The target is the DUF4406 domain-containing protein from Treponema pectinovorum.

Target sequence: MKIYIAGKISGNPCYKDDFNLAEKELTALGHSVMNPAWLKDGREFSWKDYMTASRGMQEVCDAVFFIEGWQTSKGAQKEFVFAVESEQKIFFNIHEVPQCTPNEKTAG

Starting binder: SAAAEERERRLEAMQRVFAEFLPVLRDRLAERGRAAEHDGELVVEMYRRFREIVAPARDPEGIERSGRRNFDRMLELAREYLQ

Predicted structure:
């Protein structure tokens, strides 16, 4: 699957570590990831600019993985509503995420 | 536009009240030892049910009142879903 990572960024000084760990775990299951933590920190970019860029990352995905603590984030709340309204799959724990089958040639 | 701003205010009210419900749901499910295996699907189902419950409300304040008044109903629906 193509999986977007969502979670609390504002007020979380370790957010890049949390997002990058989630990416590592999802990639280990064979999924492709869109990680908003890839976006460079830039003083010229506003919160709205990051929300706009990250919406494009989310829209191309099949699913969203929500990092624990997302419930208190206005940005992640918006991403949750978008995911439900767009019928994206939603995961809250890595144990909910199925393993992606890397070689499907024998199955057809 | 005024219509677009009203739609956004309604959406923000829905998000805010549902975010208030999530810890209530989690605490209730933890008491029963059932939350971990179905959190994702349950939360999505509860949001869809919440959306139906507040749909008659005409304004953001109405969404907040209707949402908060129906937390017990939402918890009952969660129990039924998990049976």
């Amino acid at each position: 699957m193509k999986i977007y990572i969502a979670g609390k960024i504002s007020g979380n000084p370790c957010y890049k570590d949390d997002f990058n760990l989630a990416e590592k775990e999802l990639t280990a299951l064979g999924h492709s990831v869109m990680n908003p933590a890839w976006l460079k920190d830039g003083r010229e970019f506003s919160w709205k600019d990051y929300m706009t860029a990250s919406r494009g990352m989310q829209e191309v995905c099949d699913a969203v993985f929500f990092i624990e603590g997302w419930q208190t984030s206005k940005g992640a709340q918006k991403e949750f509503v978008f995911a439900v309204e767009s019928e994206q799959k939603i995961f809250f724990n890595i144990h909910e995420v199925p393993q992606c089958t890397p070689n499907e040639k024998t199955a057809g | 536009s005024a219509a677009a701003e009203e739609r956004e205010r309604r959406l923000e009210a829905m998000q805010r009240v549902f975010a208030e419900f999530l810890p209530v749901l989690r605490d209730r499910l933890a008491e029963r030892g059932r939350a971990a295996e179905h959190d994702g699907e349950l939360v999505v189902e509860m949001y869809r049910r919440f959306r139906e419950i507040v749909a008659p409300a005409r304004d953001p304040e109405g969404i907040e009142r209707s949402g908060r008044r129906n937390f017990d109903r939402m918890l009952e629906l969660a129990r039924e879903y998990l049976q």

Every structure and binding outcome here is a computed prediction, with no experimental measurement behind it.

## Round 1: R51H

Arg51, on the binder's second helix, forms a salt bridge with the target's Glu85. Can histidine do the same job?

Prediction: R51H is expected to diminish binding, and the starting design remains the current lead.

The variant has no reliable placement on the target. Histidine is shorter than arginine and mostly uncharged at neutral pH, so it probably cannot sustain the pairing.

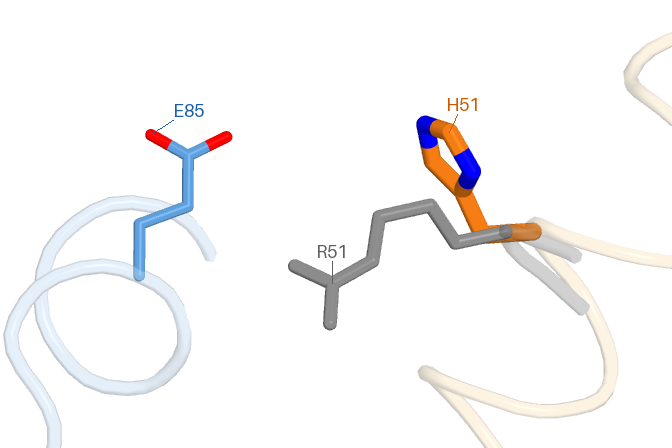
R51H beside target Glu85, with the old side chain in gray, the new one in orange and the target in blue. Only one of the repeated predictions is pictured each time, with dashes for its possible hydrogen bonds; the text follows the consensus of the predictions, so the two can differ.

## Round 2: A36Q

Ala36 sits in a binder loop and makes no lasting contact with the target. What does a longer, polar glutamine do here?

Prediction: With A36Q, computed affinity stays about level, and the change is not kept.

Glutamine finds no steady partner either, which may be why the swap matters so little.

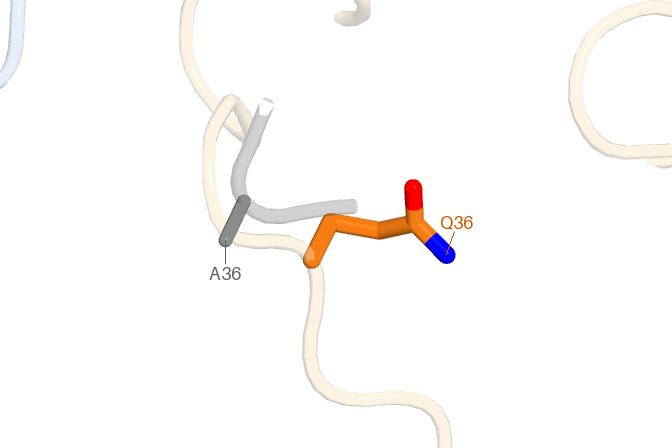
A36Q, with no target residue near enough to be drawn.

## Round 3: F18M

Phe18, on the binder's first helix, rests against the target's Phe80. What happens when flexible methionine replaces the binder's ring?

Prediction: F18M leaves predicted affinity essentially unchanged, so Phe18 stays.

Met18 makes no consistent contact with the target. Since the contact between the rings disappears at no clear cost, it seems to contribute little.

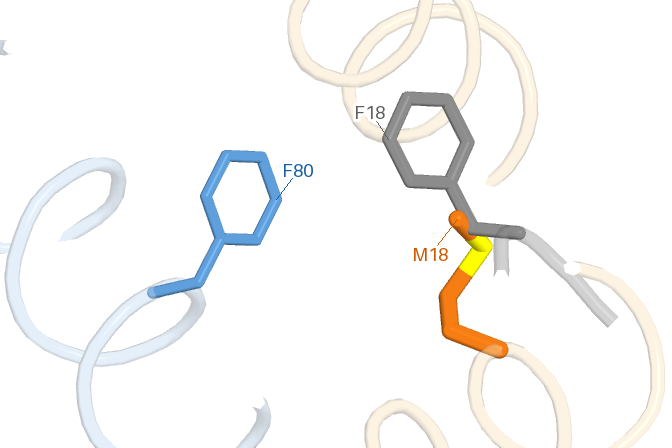
F18M next to target Phe80.

## Round 4: E12K

The binder's Glu12, on the first helix, just grazes target Lys78. Does reversing its charge matter?

Prediction: Modelled affinity falls with E12K, and the change is dropped.

No dependable bound arrangement emerges. A likely reason is that the binder gives up an acid near the target's Lys78 and puts a repelling charge there. Charges can influence each other even with little direct contact.

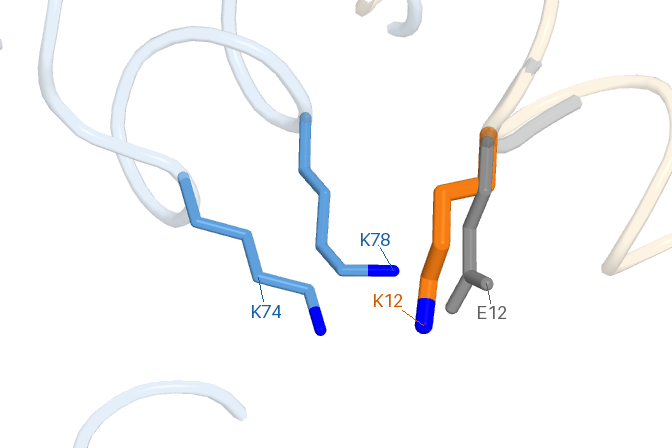
E12K laid onto the earlier design's pose, with target Lys74 and Lys78.

## Round 5: R48W

Arg48, on the binder's second helix, only brushes the target's Val84. How does a broad tryptophan ring fare beside that valine?

Prediction: R48W makes no real difference to expected binding and is not carried forward.

Trp48 does settle against target Val84, and binder Glu12 gains a salt bridge to target Lys78. These added contacts do not explain the flat result.

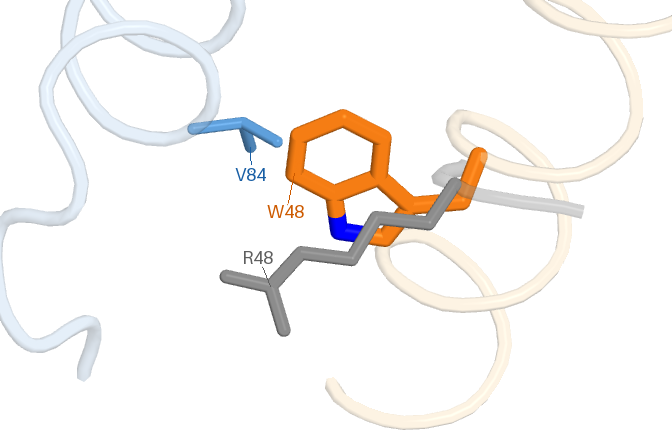
R48W beside target Val84.

## Round 6: A19G

Ala19, on the binder's first helix, lies at the edge of contact with target Gln77. What follows if its methyl group is removed?

Prediction: A19G is predicted to boost binding, and this variant becomes the current lead.

Gly19 touches target Gln77 just as lightly, so the contacts offer no clear explanation. Glycine usually costs a helix some stability, but here it may let the helix sit more snugly against the target.

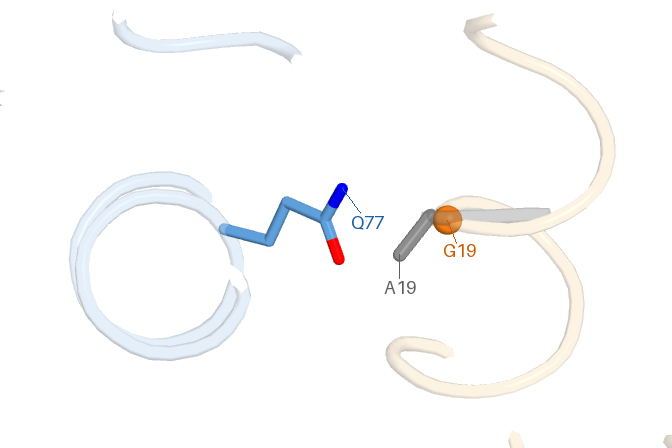
A19G near target Gln77, with the old binder laid onto the new pose.

## Round 7: L11A

In the current lead, Leu11 on the first helix lies against the target's Val81 and Glu85. Is alanine enough at this position?

Prediction: Computed affinity falls with L11A, so leucine is retained.

Ala11 has no steady target contact, and binder Gln15 loses the hydrogen bond it makes to target Gln77 in the current lead. Leucine probably both covers nonpolar surface and steadies the next turn of the helix.

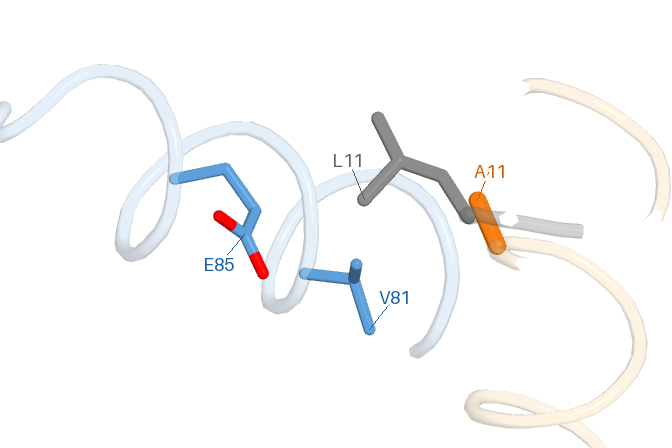
L11A with target Val81 and Glu85.

## Round 8: Q15D

Besides hydrogen bonding to target Gln77, the binder's Gln15 nestles among target Gln77, Lys78 and Val81. With a lysine so close, what does aspartate do at this first-helix site?

Prediction: Q15D is predicted to diminish binding sharply, and the current lead stands.

The variant cannot be placed on the target with confidence. Aspartate is shorter and lacks glutamine's hydrogen bond donor, which suggests that reach and the amide group count for more here than a complementary charge.

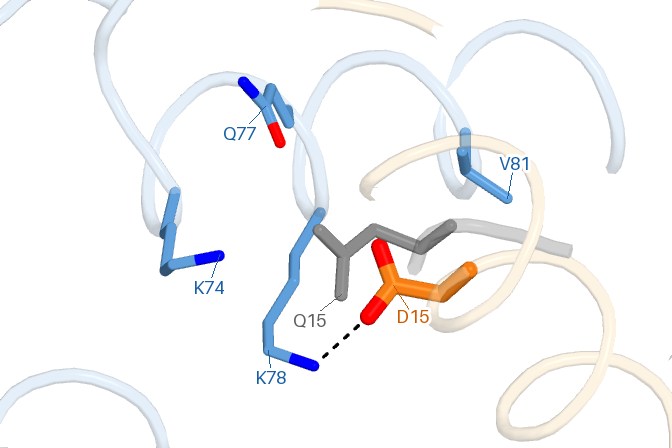
Q15D among target Lys74, Gln77, Lys78 and Val81.

## Round 9: L22A

Leu22, on the current lead's first helix, only skims the target's Gln71 and Gln77. What comes of trimming it to alanine?

Prediction: Expected affinity falls, and L22A is set aside.

Ala22 actually makes closer contact with target Gln71, so the contacts alone do not account for the loss. Leucine's bulk may help support this part of the binder.

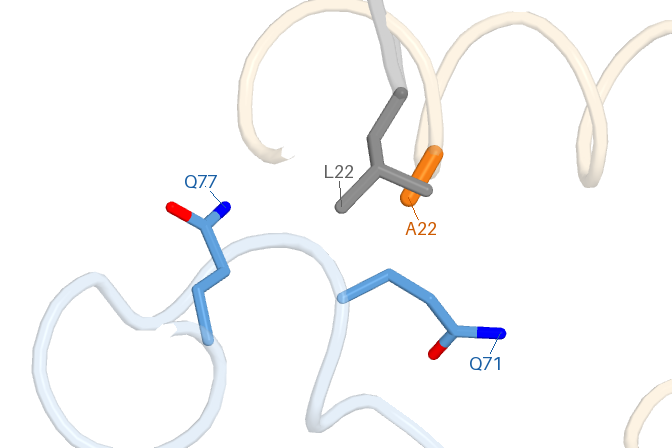
L22A near target Gln71 and Gln77.

## Round 10: G19Y

The binder's Gly19 makes only glancing contact with target Gln77. What if tyrosine occupies this spot on the first helix?

Prediction: G19Y brings a steep fall in modelled affinity, so glycine stays.

No convincing complex forms. With glycine favored over alanine, and tyrosine far behind glycine, the simplest inference is that the target leaves little room for a side chain here.

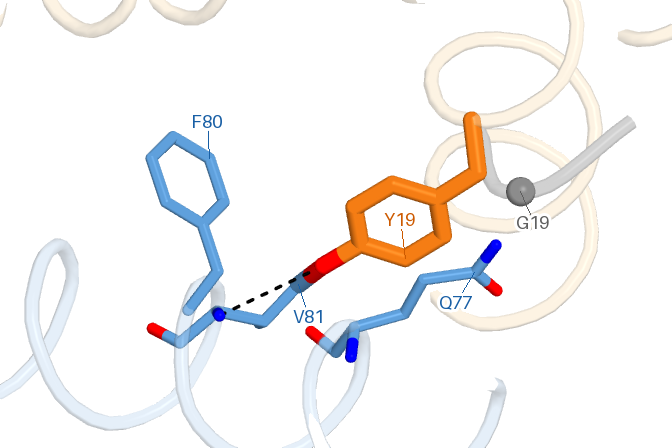
G19Y with target Gln77, Phe80 and Val81.

## Round 11: E12Y

Glu12, on the binder's first helix, still makes only slight contact with target Lys78. How does an uncharged aromatic residue compare?

Prediction: E12Y is expected to diminish binding and is not adopted.

Tyr12 finds no stable contact, the binder shifts, and its Gln15 loses both the hydrogen bond and the packing with target Gln77. As lysine also fares worse at position 12, the negative charge probably helps position this helix.

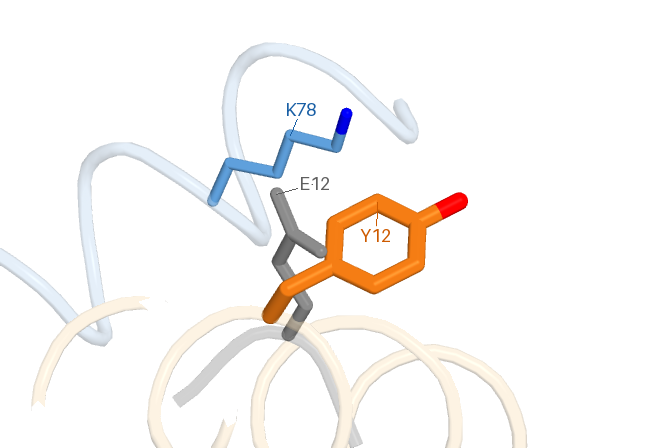
E12Y beside target Lys78.

## Round 12: A36M

In the current lead, the loop residue Ala36 comes just within reach of target Gln71. What does methionine's longer side chain bring?

Prediction: Computed binding is much the same with A36M, and alanine remains.

Met36 leans on target Gln71 and forms a backbone hydrogen bond to it, without evident benefit. Together with the glutamine result, this suggests a tolerant position that adds little to the interface.

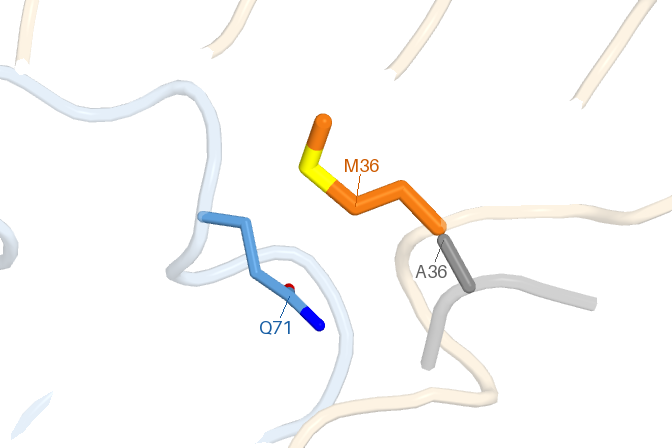
A36M next to target Gln71.

## Round 13: R51D

The salt bridge from Arg51 on the binder's second helix to target Glu85 persists in the current lead. What happens with aspartate in arginine's place?

Prediction: Modelled affinity falls heavily, and R51D is discarded.

The variant has no trustworthy docked position. Aspartate removes the bridge and would set one acid against another. Both replacements at this site point to a need for a long, positively charged side chain.

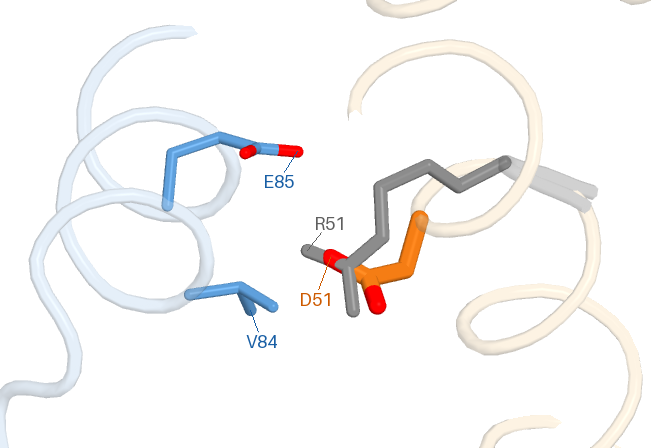
R51D laid onto the earlier design's pose, with target Val84 and Glu85.

## Round 14: H38Y

His38, in the binder's loop, has no steady contact with the target. Does exchanging it for tyrosine make a difference?

Prediction: With H38Y, predicted affinity rises greatly. The current lead now carries both A19G and H38Y.

Tyr38 lies against target Gln71, and on the first helix binder Glu8 gains a salt bridge to target Arg55. The larger ring plausibly gives the loop a foothold on the glutamine, seating the binder so that the distant charges can also pair.

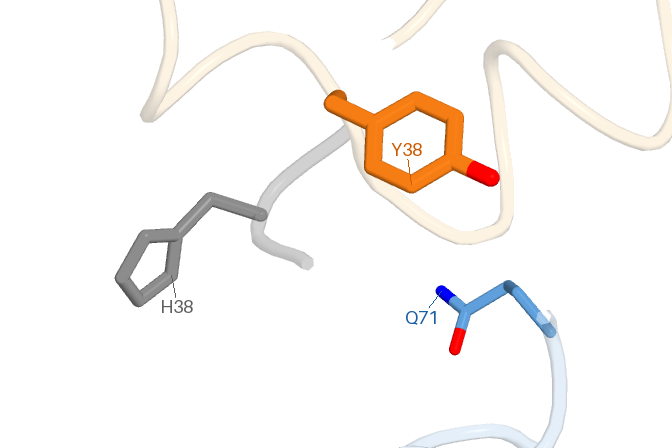
H38Y beside target Gln71, with the old binder laid onto the new pose.

## Round 15: L22A alongside Tyr38

Binder Leu22 still only grazes the target's Gln71 and Gln77. Does alanine behave differently here now that the binder has Tyr38?

Prediction: This time L22A is predicted to diminish binding severely, and leucine stays.

Ala22 again meets target Gln71, and the binder shifts. Its Glu8 trades target Arg55 for Lys78, and its Leu11 leaves target Val81 and Glu85. New contacts from binder Gln15 to target Val81, and from binder Phe18 to target Phe80, do not compensate. Leucine may act as a spacer that keeps the first helix aligned.

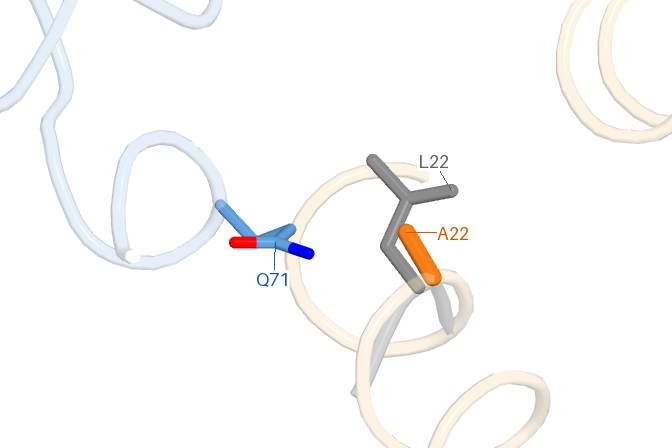
L22A near target Gln71, with the old binder laid onto the new pose.

## Round 16: Q15H

The current lead's Gln15 hydrogen bonds to target Gln77 and presses against both that residue and target Lys78. Can histidine, also a donor and acceptor, stand in?

Prediction: Expected affinity falls a long way with Q15H, which is not kept.

His15 contacts target Gln77 and Val81 but makes no hydrogen bond, and the binder moves. Its Glu8 switches from target Arg55 to Lys78 and its Leu11 loses target Val81 and Glu85, while its Phe18 and Leu22 pick up target Phe80 and Trp70, respectively. Like aspartate, the rigid ring apparently cannot reproduce glutamine's geometry.

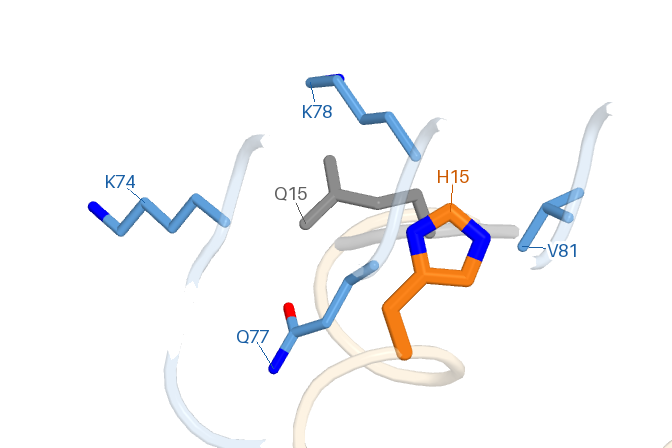
Q15H among target Lys74, Gln77, Lys78 and Val81.

## Round 17: L22H

The target residues that binder Leu22 lightly touches, Gln71 and Gln77, are both polar. How does a polar histidine fare beside them?

Prediction: L22H causes a large fall in computed affinity, leaving the current lead in place.

His22 packs against target Gln77 and hydrogen bonds to it, but binder Gln15 loses its own bond to that residue. The current lead's salt bridge from Glu12 to target Lys78 also disappears. Histidine may compete for Gln77, whereas leucine fills the space without disturbing the polar contacts.

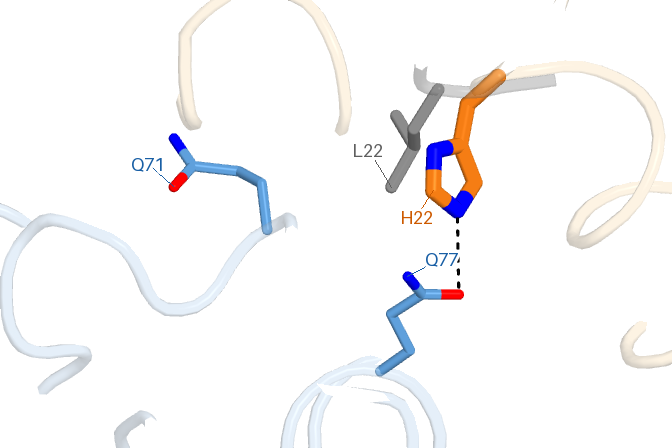
L22H with target Gln71 and Gln77.

## Round 18: R7Y

Arg7, early in the binder's first helix, makes faint contact with target Phe82, Glu85 and Ser86. What does tyrosine do on this mixed aromatic and polar patch?

Prediction: R7Y is predicted to diminish binding greatly, so arginine is kept.

The modelled complex is too uncertain to show new contacts. Arginine's light touch hardly explains so large a loss, though its longer-range attraction to target Glu85 may matter.

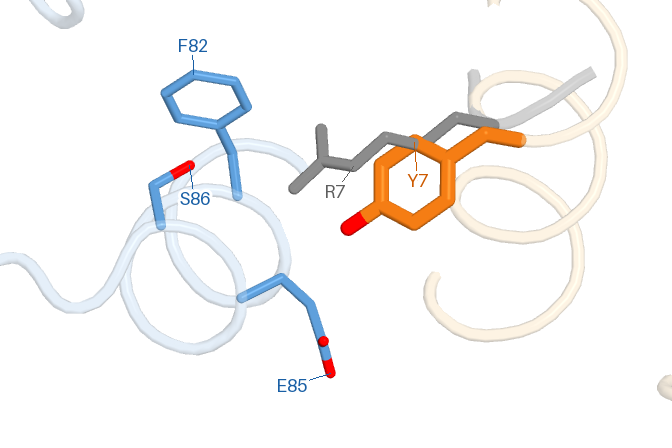
R7Y laid onto the earlier design's pose, with target Phe82, Glu85 and Ser86.

## What this target wants

The best design overall combines A19G and H38Y. Its predicted affinity is far above that of the starting binder, and its interface is modelled with confidence.

Final binder: SAAAEERERRLEAMQRVFGEFLPVLRDRLAERGRAAEYDGELVVEMYRRFREIVAPARDPEGIERSGRRNFDRMLELAREYLQ

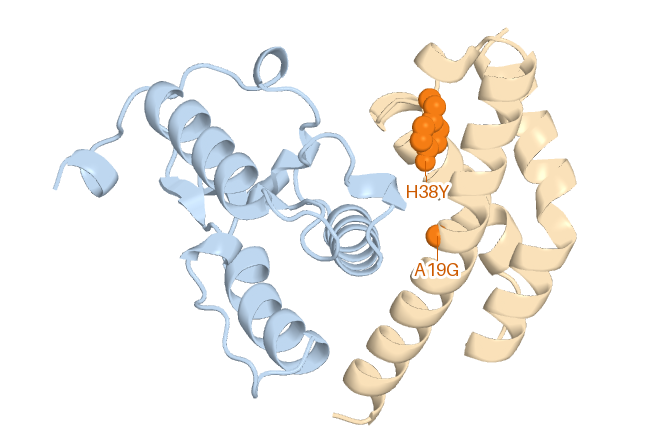
The whole final complex, with the target in pale blue, the binder in pale orange and the changes A19G and H38Y as orange spheres.

On the binder's first helix, the predictions favor glutamine at position 15, hydrogen bonded to target Gln77, and a substantial nonpolar residue such as Leu11 over target Val81 and Glu85. Acids at binder positions 8 and 12 pair with target Arg55 and Lys78, although only position 12 is tested directly. Binder position 19 does best as glycine, while Leu22 and Arg7 matter more than their light contacts suggest.

In the binder's loop, the predictions favor Tyr38 against target Gln71. On its second helix, they favor the long, positive Arg51 opposite target Glu85. Binder Val43, Val44 and Tyr47 together cover the target's nonpolar Trp70, Phe80, Val81, Val84 and Phe92, and Tyr47 also hydrogen bonds to target Glu85. These three are never varied, so their importance rests on the modelled structure alone.

The changes tried at binder positions 18, 36 and 48 make little predicted difference. The predictions argue against adding bulk at 19, shrinking 11 or 22, replacing the glutamine at 15, and removing the charges at 7, 12 or 51. They also disfavor a new hydrogen bond, like that of binder His22, when it comes at the expense of established ones.